Designing a nanobody against a DUF2188 domain-containing protein

The target is a DUF2188 domain-containing protein from Cytophagales: MWSTTHFPAAMRSLNPSTRAKAIEIANQLLEQGQIDNQKAVAISVDEARRWARKASSEQAWVQARTFA

The starting nanobody, numbered sequentially along its chain, is: QVQLQESGGGLVQPGSSLRLSCAASGFTFSEYTMAWVRQAPGKGPEWVSSIRDDSSLTWYATSVKGRFSISRDNPSKTLYLQMNSLRPEDSAVYYCARGEVIVGLSAIDYRGQGTQVTVSS

Backbone model:
């Protein structure tokens, strides 16, 4: 399975926290045995990026709401 | 506060269908991945299915793929699980769950009280 020291090239451009999330998702997808490595990696990168964007947006929203 | 209320469970014969519903409140439903998790007596929780916030991606455990169908209606803040061809091993308490990402029990931050599904001859 993938790890922070052994991950697919497609995850190379992700920042460390987003990459760690992508690795977690990819391993869970592969454990379910429904799709191959290539599809699991593609889905996991997309899901991790969506997760990271929501986290950043929620933090900005909370800060703006607090000071408005 | 986050509230999730499941309904639609019951006692049915093998091969029957059931449709579970989950009414959500206390959060922006349309911004979250939603999931179904089930737990049989004496067993740990089992992830069943997930659906992306915009329904563009659905995902199923291999044990239910082809038999169960997850859907959501964001205007009514309702999550659904259509369960067809039910088997005795599907008997469990089914929980509606909110999550961060499409898969995994570790991604779930809230769940409801559950609805009992019993498949018995």
């Amino acid at each position: 399975m993938w790890s922070t020291t052994h991950f697919p090239a497609a995850m190379r451009s992700l920042n460390p926290s987003t990459r760690a999330k992508a690795i977690e998702i990819a391993n869970q997808l592969l454990e379910q045995g429904q799709i191959d490595n290539q599809k699991a990696v593609a889905i996991s990168v997309d899901e991790a990026r969506r997760w990271a964007r929501k986290a950043s947006s929620e933090q900005a929203w909370v800060q703006a709401r607090t000071f408005a | 506060q986050v509230q999730l209320q499941e309904s639609g469970g019951g006692l049915v014969q093998p091969g029957s269908s059931l449709r579970l519903s989950c009414a959500a409140s206390g959060f922006t439903f349309s911004e979250y991945t939603m999931a179904w998790v089930r737990q049989a007596p004496g067993k740990g929780p089992e992830w069943v299915s997930s659906i992306r916030d915009d329904s563009s991606l659905t995902w199923y455990a291999t044990s239910v793929k082809g038999r169960f169908s997850i859907s959501r209606d964001n205007p009514s803040k309702t999550l659904y699980l259509q369960m067809n061809s039910l088997r005795p091993e599907d008997s469990a308490v089914y929980y509606c769950a909110r999550g961060e990402v499409i898969v995994g029990l570790s991604a779930i931050d809230y769940r409801g009280q559950g609805t009992q599904v019993t498949v018995s001859s």

Every structure and outcome here is a computed prediction, and nothing comes from a binding experiment.

1. What does Val101→His + Val103→Ile do in the nanobody's CDR3? Predicted affinity increases, and this variant becomes the working design. The starting nanobody cannot be placed reliably on the target, whereas His101 now rests against the target's helical Lys21, Ile25 and Glu47, and Ile103 against its Gln28, Leu29 and Gln32. The larger side chains may fill this surface better, though neither replacement can be credited alone.

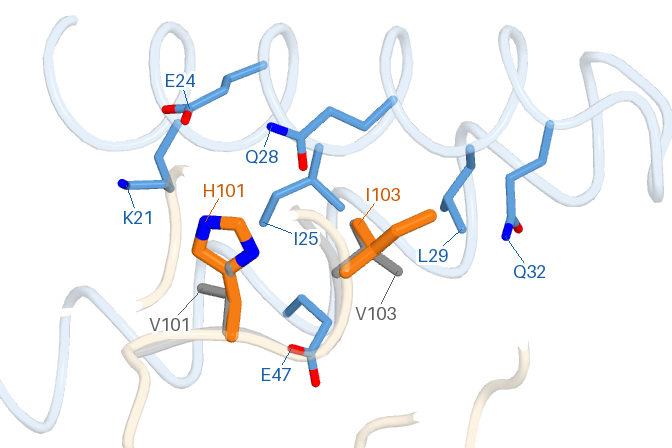
Val101→His + Val103→Ile near target Lys21, Ile25, Gln28, Leu29, Gln32 and Glu47, with old side chains gray, new ones orange and target residues blue. The close-ups each come from a single predicted structure, whose polar contacts are dashed; the description keeps to bonds found in a majority of the models.

2. How does Gly104→Thr, also in CDR3, fare? It scores below the working design, so glycine stays. Gly104 only grazes the target's Gln28, and with threonine the binding arrangement becomes uncertain. A branched side chain may crowd this spot or restrict a backbone shape that glycine allows.

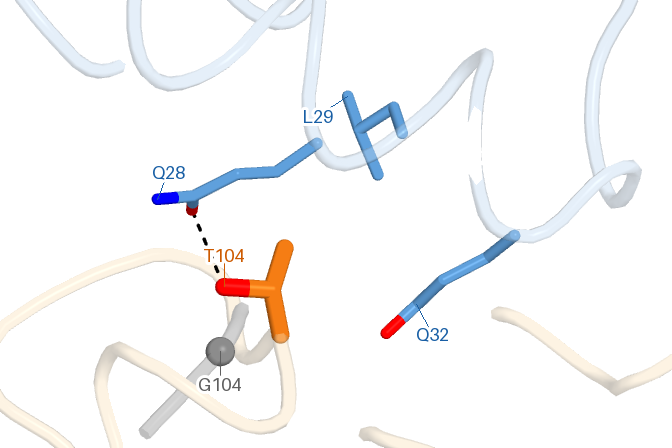
Gly104→Thr beside target Gln28, Leu29 and Gln32.

3. What about Gly99→Ala, at the start of CDR3? The nanobody is more likely to bind, by the model, and the replacement is kept. Neither residue touches the target consistently, so contacts do not explain the gain. Alanine may make the loop less floppy.

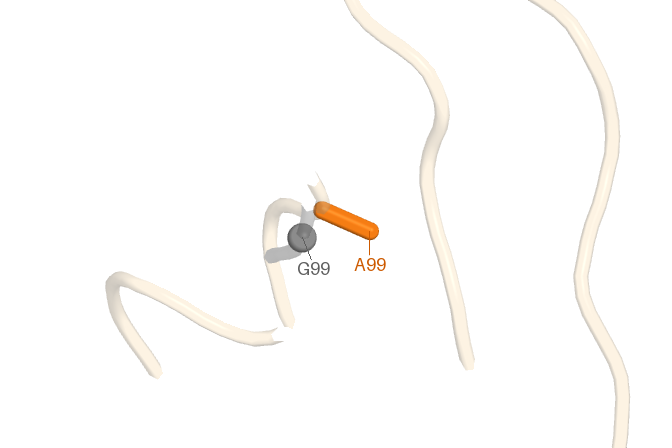
Gly99→Ala, with no target residue near enough to draw.

4. What follows from Arg52→His + Gly104→Glu, in CDR2 and CDR3? The pair is predicted to be severely damaging and is discarded. In the working design, Arg52 forms salt bridges with the target's Asp46 and Glu47 and lies against its like-charged Arg50, while Gly104 brushes its Gln28. The variant has no dependable placement. Histidine, shorter and mostly uncharged, probably cannot sustain those bridges, but losing the glycine may also matter.

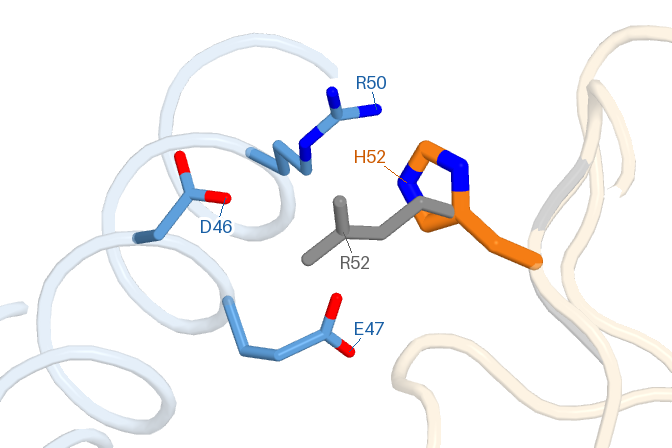
Arg52→His near target Asp46, Glu47 and Arg50, with the variant laid onto the earlier design's pose.

5. Does His101→Tyr in CDR3 change the prediction? The modelled interface improves, and Tyr101 joins the working design. It keeps histidine's contacts with the target's Lys21 and Ile25, gives up the one with Glu47, and adds a hydrogen bond to Glu24. A longer aromatic side chain with a polar tip seems to suit this patch, even though the nanobody's Glu100 loses its salt bridge to target Lys21.

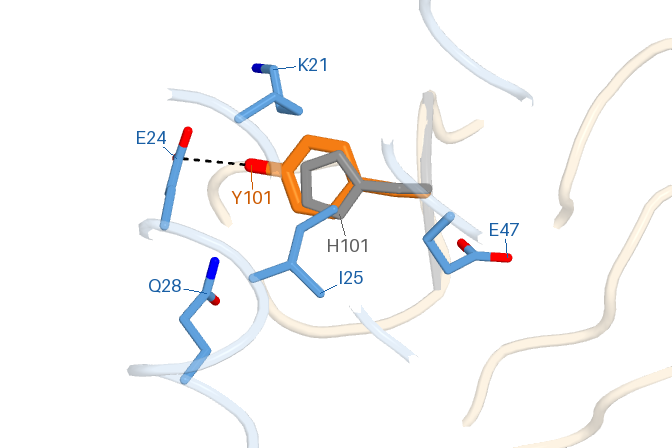
His101→Tyr among target Lys21, Glu24, Ile25, Gln28 and Glu47.

6. What is the effect of Asp54→Ala in CDR2? Predicted affinity decreases sharply, and aspartate is retained. Asp54 makes only glancing contact with the target's Arg50, and alanine makes no lasting contact at all. So small a change hardly explains the loss, although attraction between opposite charges can act without close packing.

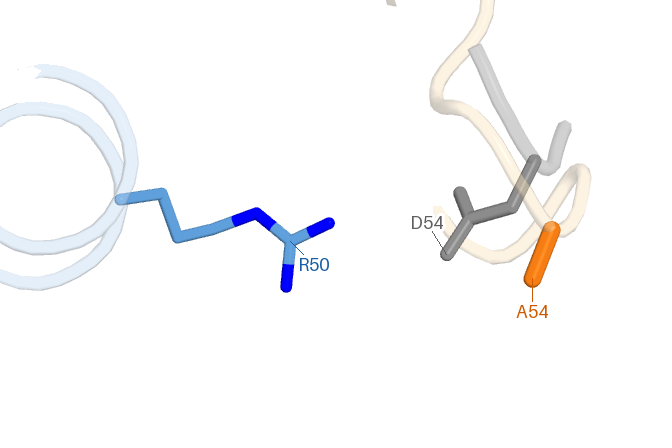
Asp54→Ala next to target Arg50.

7. How does Tyr101→Val, restoring the original CDR3 residue, compare? By the model, this variant is less likely to bind, so Tyr101 remains. Valine touches the target's Ile25 and Trp51 but lacks tyrosine's contact with Lys21 and its hydrogen bond to Glu24. The nanobody's Ser106 also loses a hydrogen bond to target Gln28. A small nonpolar side chain apparently serves only the greasy part of this patch.

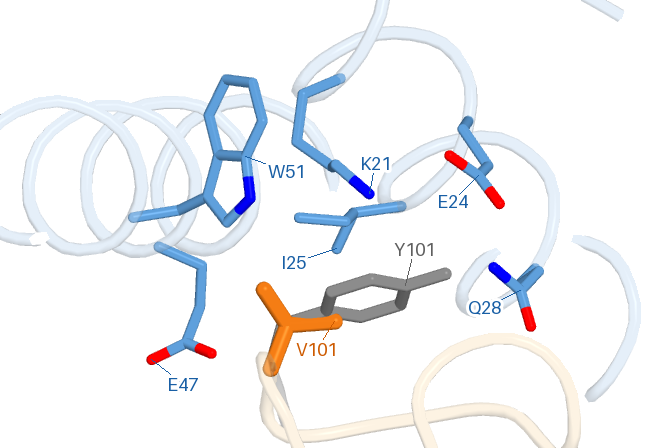
Tyr101→Val with target Lys21, Glu24, Ile25, Gln28 and Trp51.

8. What happens with Asp54→Gly + Gly104→Ser, in CDR2 and CDR3? The variant scores far below the working design and is set aside. The original residues lightly touch the target's Arg50 and Gln28, respectively, and after the replacements no reliable complex emerges. Removing a negative charge and constraining CDR3 could both contribute, in keeping with variants 6 and 2.

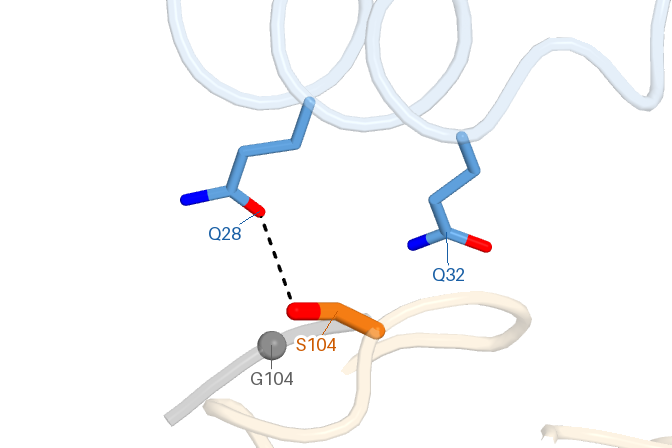
Gly104→Ser beside target Gln28 and Gln32.

9. Where does Tyr101→Glu + Ile103→Asn in CDR3 lead? Predicted affinity decreases greatly, and neither replacement is adopted. Tyr101 and Ile103 cover the target's hydrophobic Ile25 and Leu29, whereas the variant cannot be positioned with confidence. Polar side chains probably cover that surface poorly, and glutamate may be repelled by the target's Glu24 and Glu47.

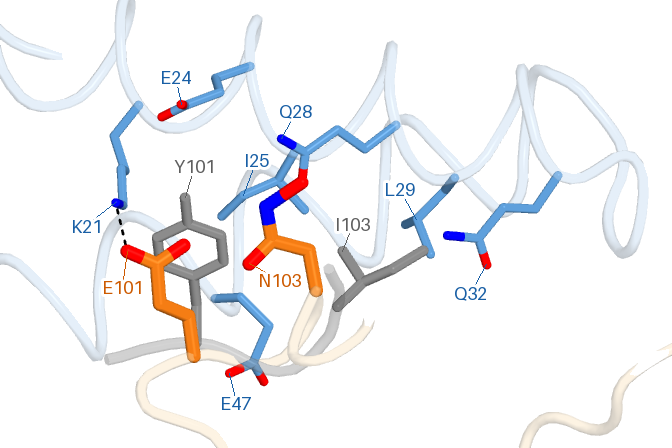
Tyr101→Glu + Ile103→Asn near target Lys21, Glu24, Ile25, Leu29 and Glu47.

10. How does the design respond to Tyr32→Trp in CDR1? The replacement is predicted to be tolerated, scoring about level with the working design, which keeps Tyr32. Both rings lie against the target's Lys54, but only tyrosine hydrogen-bonds to it. Aromatic packing may matter more here than that bond, or the larger ring may compensate.

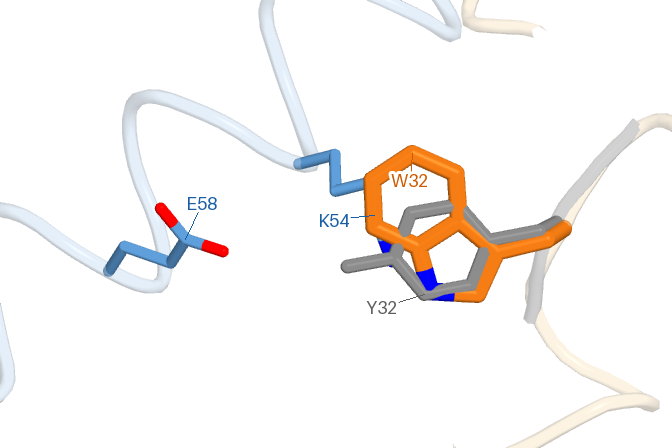
Tyr32→Trp alongside target Lys54 and Glu58.

11. What comes of Glu100→Asp + Ser106→Arg in CDR3? The pair is predicted to be advantageous, and both are carried forward. Asp100 leans on the target's Trp51, as glutamate does. Arg106 trades serine's hydrogen bond to target Gln28 for faint contact with Glu24 and Gln28. Meanwhile, the nanobody's Tyr101 gains packing against Glu24 and a hydrogen bond to Gln28. The benefit may therefore come from a better-seated tyrosine, but it cannot be assigned to either replacement.

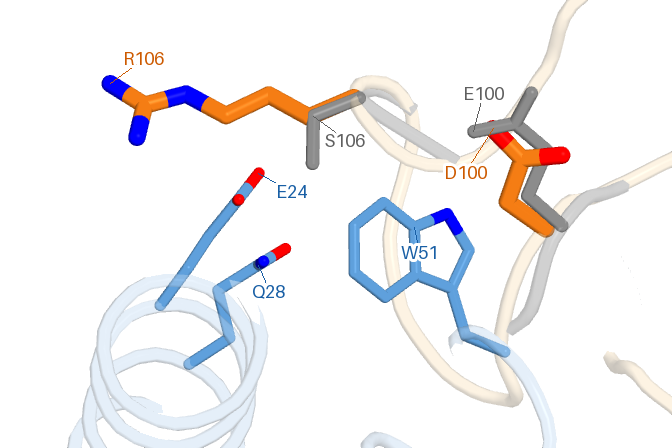
Glu100→Asp + Ser106→Arg with target Glu24, Gln28 and Trp51.

12. And Tyr32→Ser + Asp54→Gly, in CDR1 and CDR2? The modelled interface deteriorates badly, so the working design stands. There, Tyr32 now hydrogen-bonds to the target's Lys54 and Glu58, and Asp54 forms a salt bridge with its Arg50. Neither smaller residue maintains contact. The nanobody's Tyr101 also loses its newly gained contacts, although Arg106 gains a salt bridge to target Glu24. Both replacements plausibly remove useful anchors.

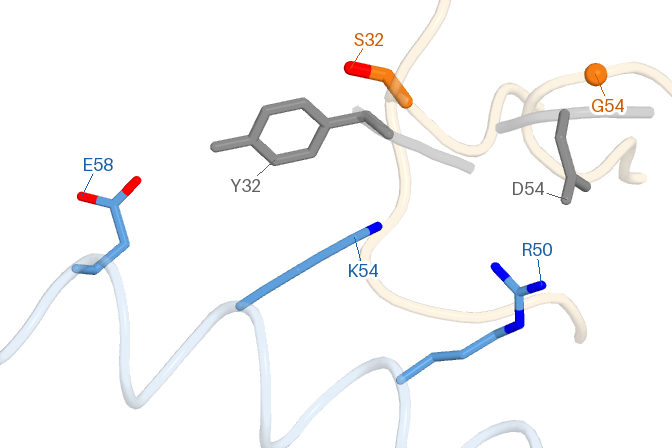
Tyr32→Ser + Asp54→Gly near target Arg50, Lys54 and Glu58.

13. What does Arg52→Ser + Asp54→Gln do in CDR2? Binding becomes much less likely, by the model, and the variant is dropped. Arg52 pairs with the target's Asp46 and Glu47, and Asp54 with its Arg50. With neutral residues at both positions, the nanobody finds no convincing orientation, suggesting that polarity alone cannot stand in for complementary charges.

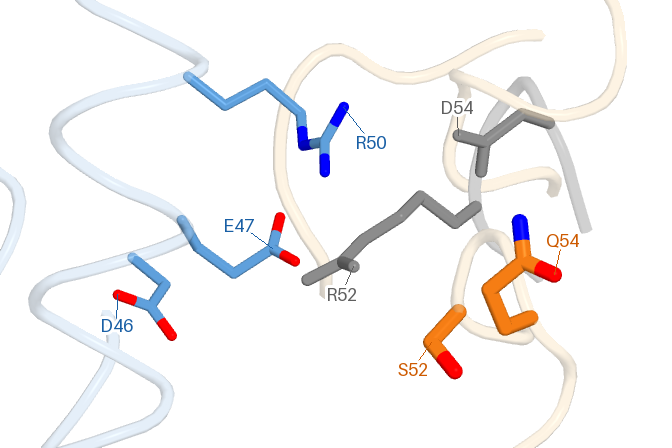
Arg52→Ser + Asp54→Gln beside target Asp46, Glu47 and Arg50.

14. How does Tyr101→Phe, which removes a hydroxyl from CDR3, turn out? It scores below the working design and is not kept. The ring still meets the target's Lys21 and Ile25, but packing against Glu24 and the hydrogen bonds to Glu24 and Gln28 disappear. Elsewhere, nanobody Arg106 gains a salt bridge to Glu24, while Tyr32 loses its hydrogen bond to target Lys54. As with valine, the missing hydroxyl is a likely cause.

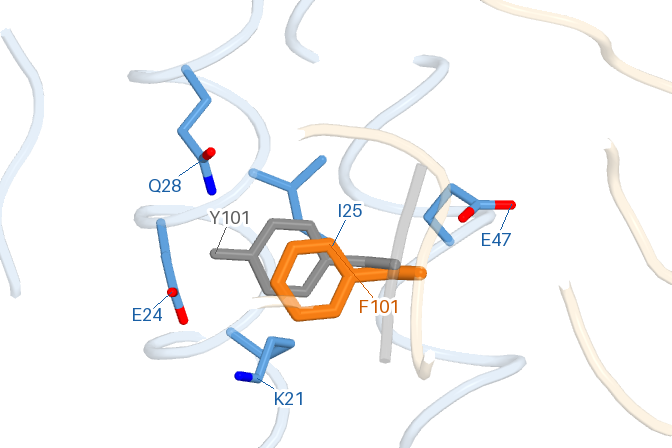
Tyr101→Phe among target Lys21, Glu24, Ile25 and Gln28.

15. What results from Ile103→Leu in CDR3? Predicted affinity decreases steeply, and isoleucine stays. Leucine retains contact with the target's Gln28 and Leu29 but not Gln32. Nanobody Tyr32 loses its hydrogen bond to target Lys54 and Tyr101 its packing against target Glu24, while Arg106 gains a salt bridge to Glu24. Since leucine and isoleucine are the same size, branching probably matters, perhaps by affecting how the whole nanobody sits.

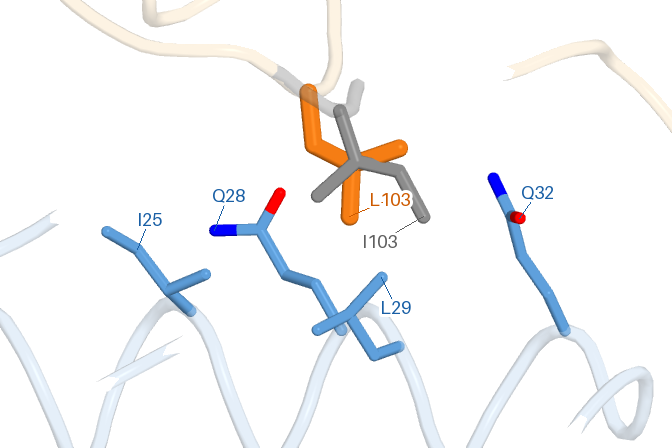
Ile103→Leu with target Ile25, Gln28, Leu29 and Gln32.

16. How does Asp54→Glu + Ile102→Leu, in CDR2 and CDR3, fare? It is predicted to be highly damaging, leaving the working design unchanged. Asp54 bridges to the target's Arg50, while Ile102 rests against target Glu47 and hydrogen-bonds to it through the backbone. The variant yields no trustworthy arrangement. Charge and hydrophobicity are preserved, so length or shape at one or both positions may be responsible.

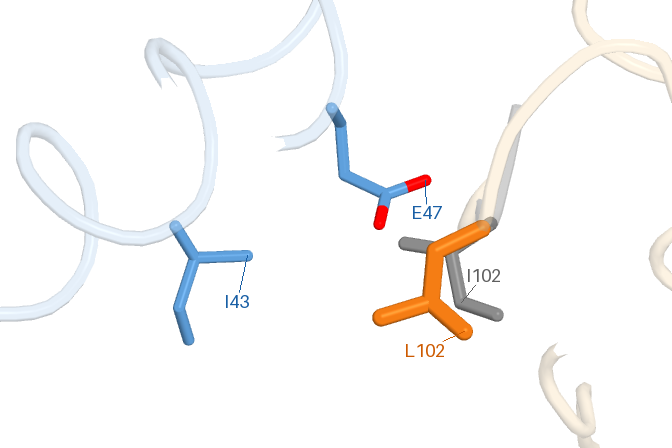
Ile102→Leu near target Ile43 and Glu47.

The best design overall is variant 11, which differs from the start by Gly99→Ala + Glu100→Asp + Val101→Tyr + Val103→Ile + Ser106→Arg. It scores far above the starting nanobody, and its interface is predicted with moderate confidence.

Its sequence is: QVQLQESGGGLVQPGSSLRLSCAASGFTFSEYTMAWVRQAPGKGPEWVSSIRDDSSLTWYATSVKGRFSISRDNPSKTLYLQMNSLRPEDSAVYYCARADYIIGLRAIDYRGQGTQVTVSS

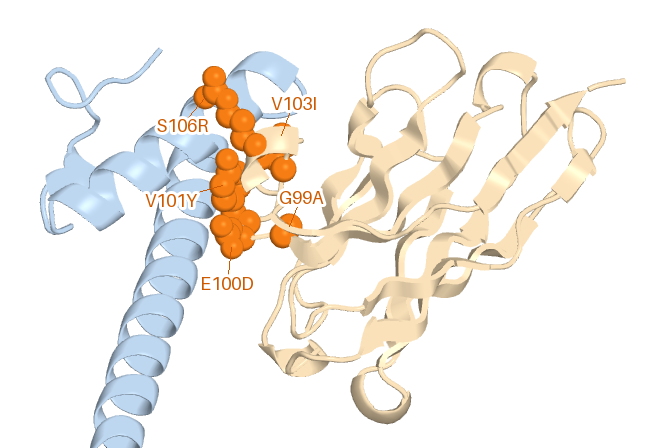
The final complex, with the target pale blue, the nanobody pale orange and the side chains that differ from the start as orange spheres.

What does this target want from a binder? Along the target's helical surface from Lys21 to Gln32, the predictions favor closely fitted CDR3 side chains. Tyrosine at 101 offers a ring for Lys21 and Ile25 and hydrogen bonds for Glu24 and Gln28, while isoleucine at 103 fits against Gln28, Leu29 and Gln32. Around them, the favored loop has Ala99, Ile102, Gly104 and the combination of Asp100 with Arg106.

In CDR2, the predictions favor complementary charges: Arg52 for the target's Asp46 and Glu47, and Asp54 for its Arg50. In CDR1, either tyrosine or tryptophan at 32 suits the target's Lys54. Other modelled contacts remain untested by replacement: nanobody Asp53 pairs with target Arg50, Trp59 covers target Leu29, Ile35 and Ile43, and framework Tyr60, Thr62 and Lys65 hydrogen-bond to target Gln34.

The predictions argue against neutralizing the nanobody's charges at 52 and 54, adding a side chain at 104, or removing the hydroxyl at 101. They also discourage treating similar residues as interchangeable, since even leucine at 103 carries a large predicted cost.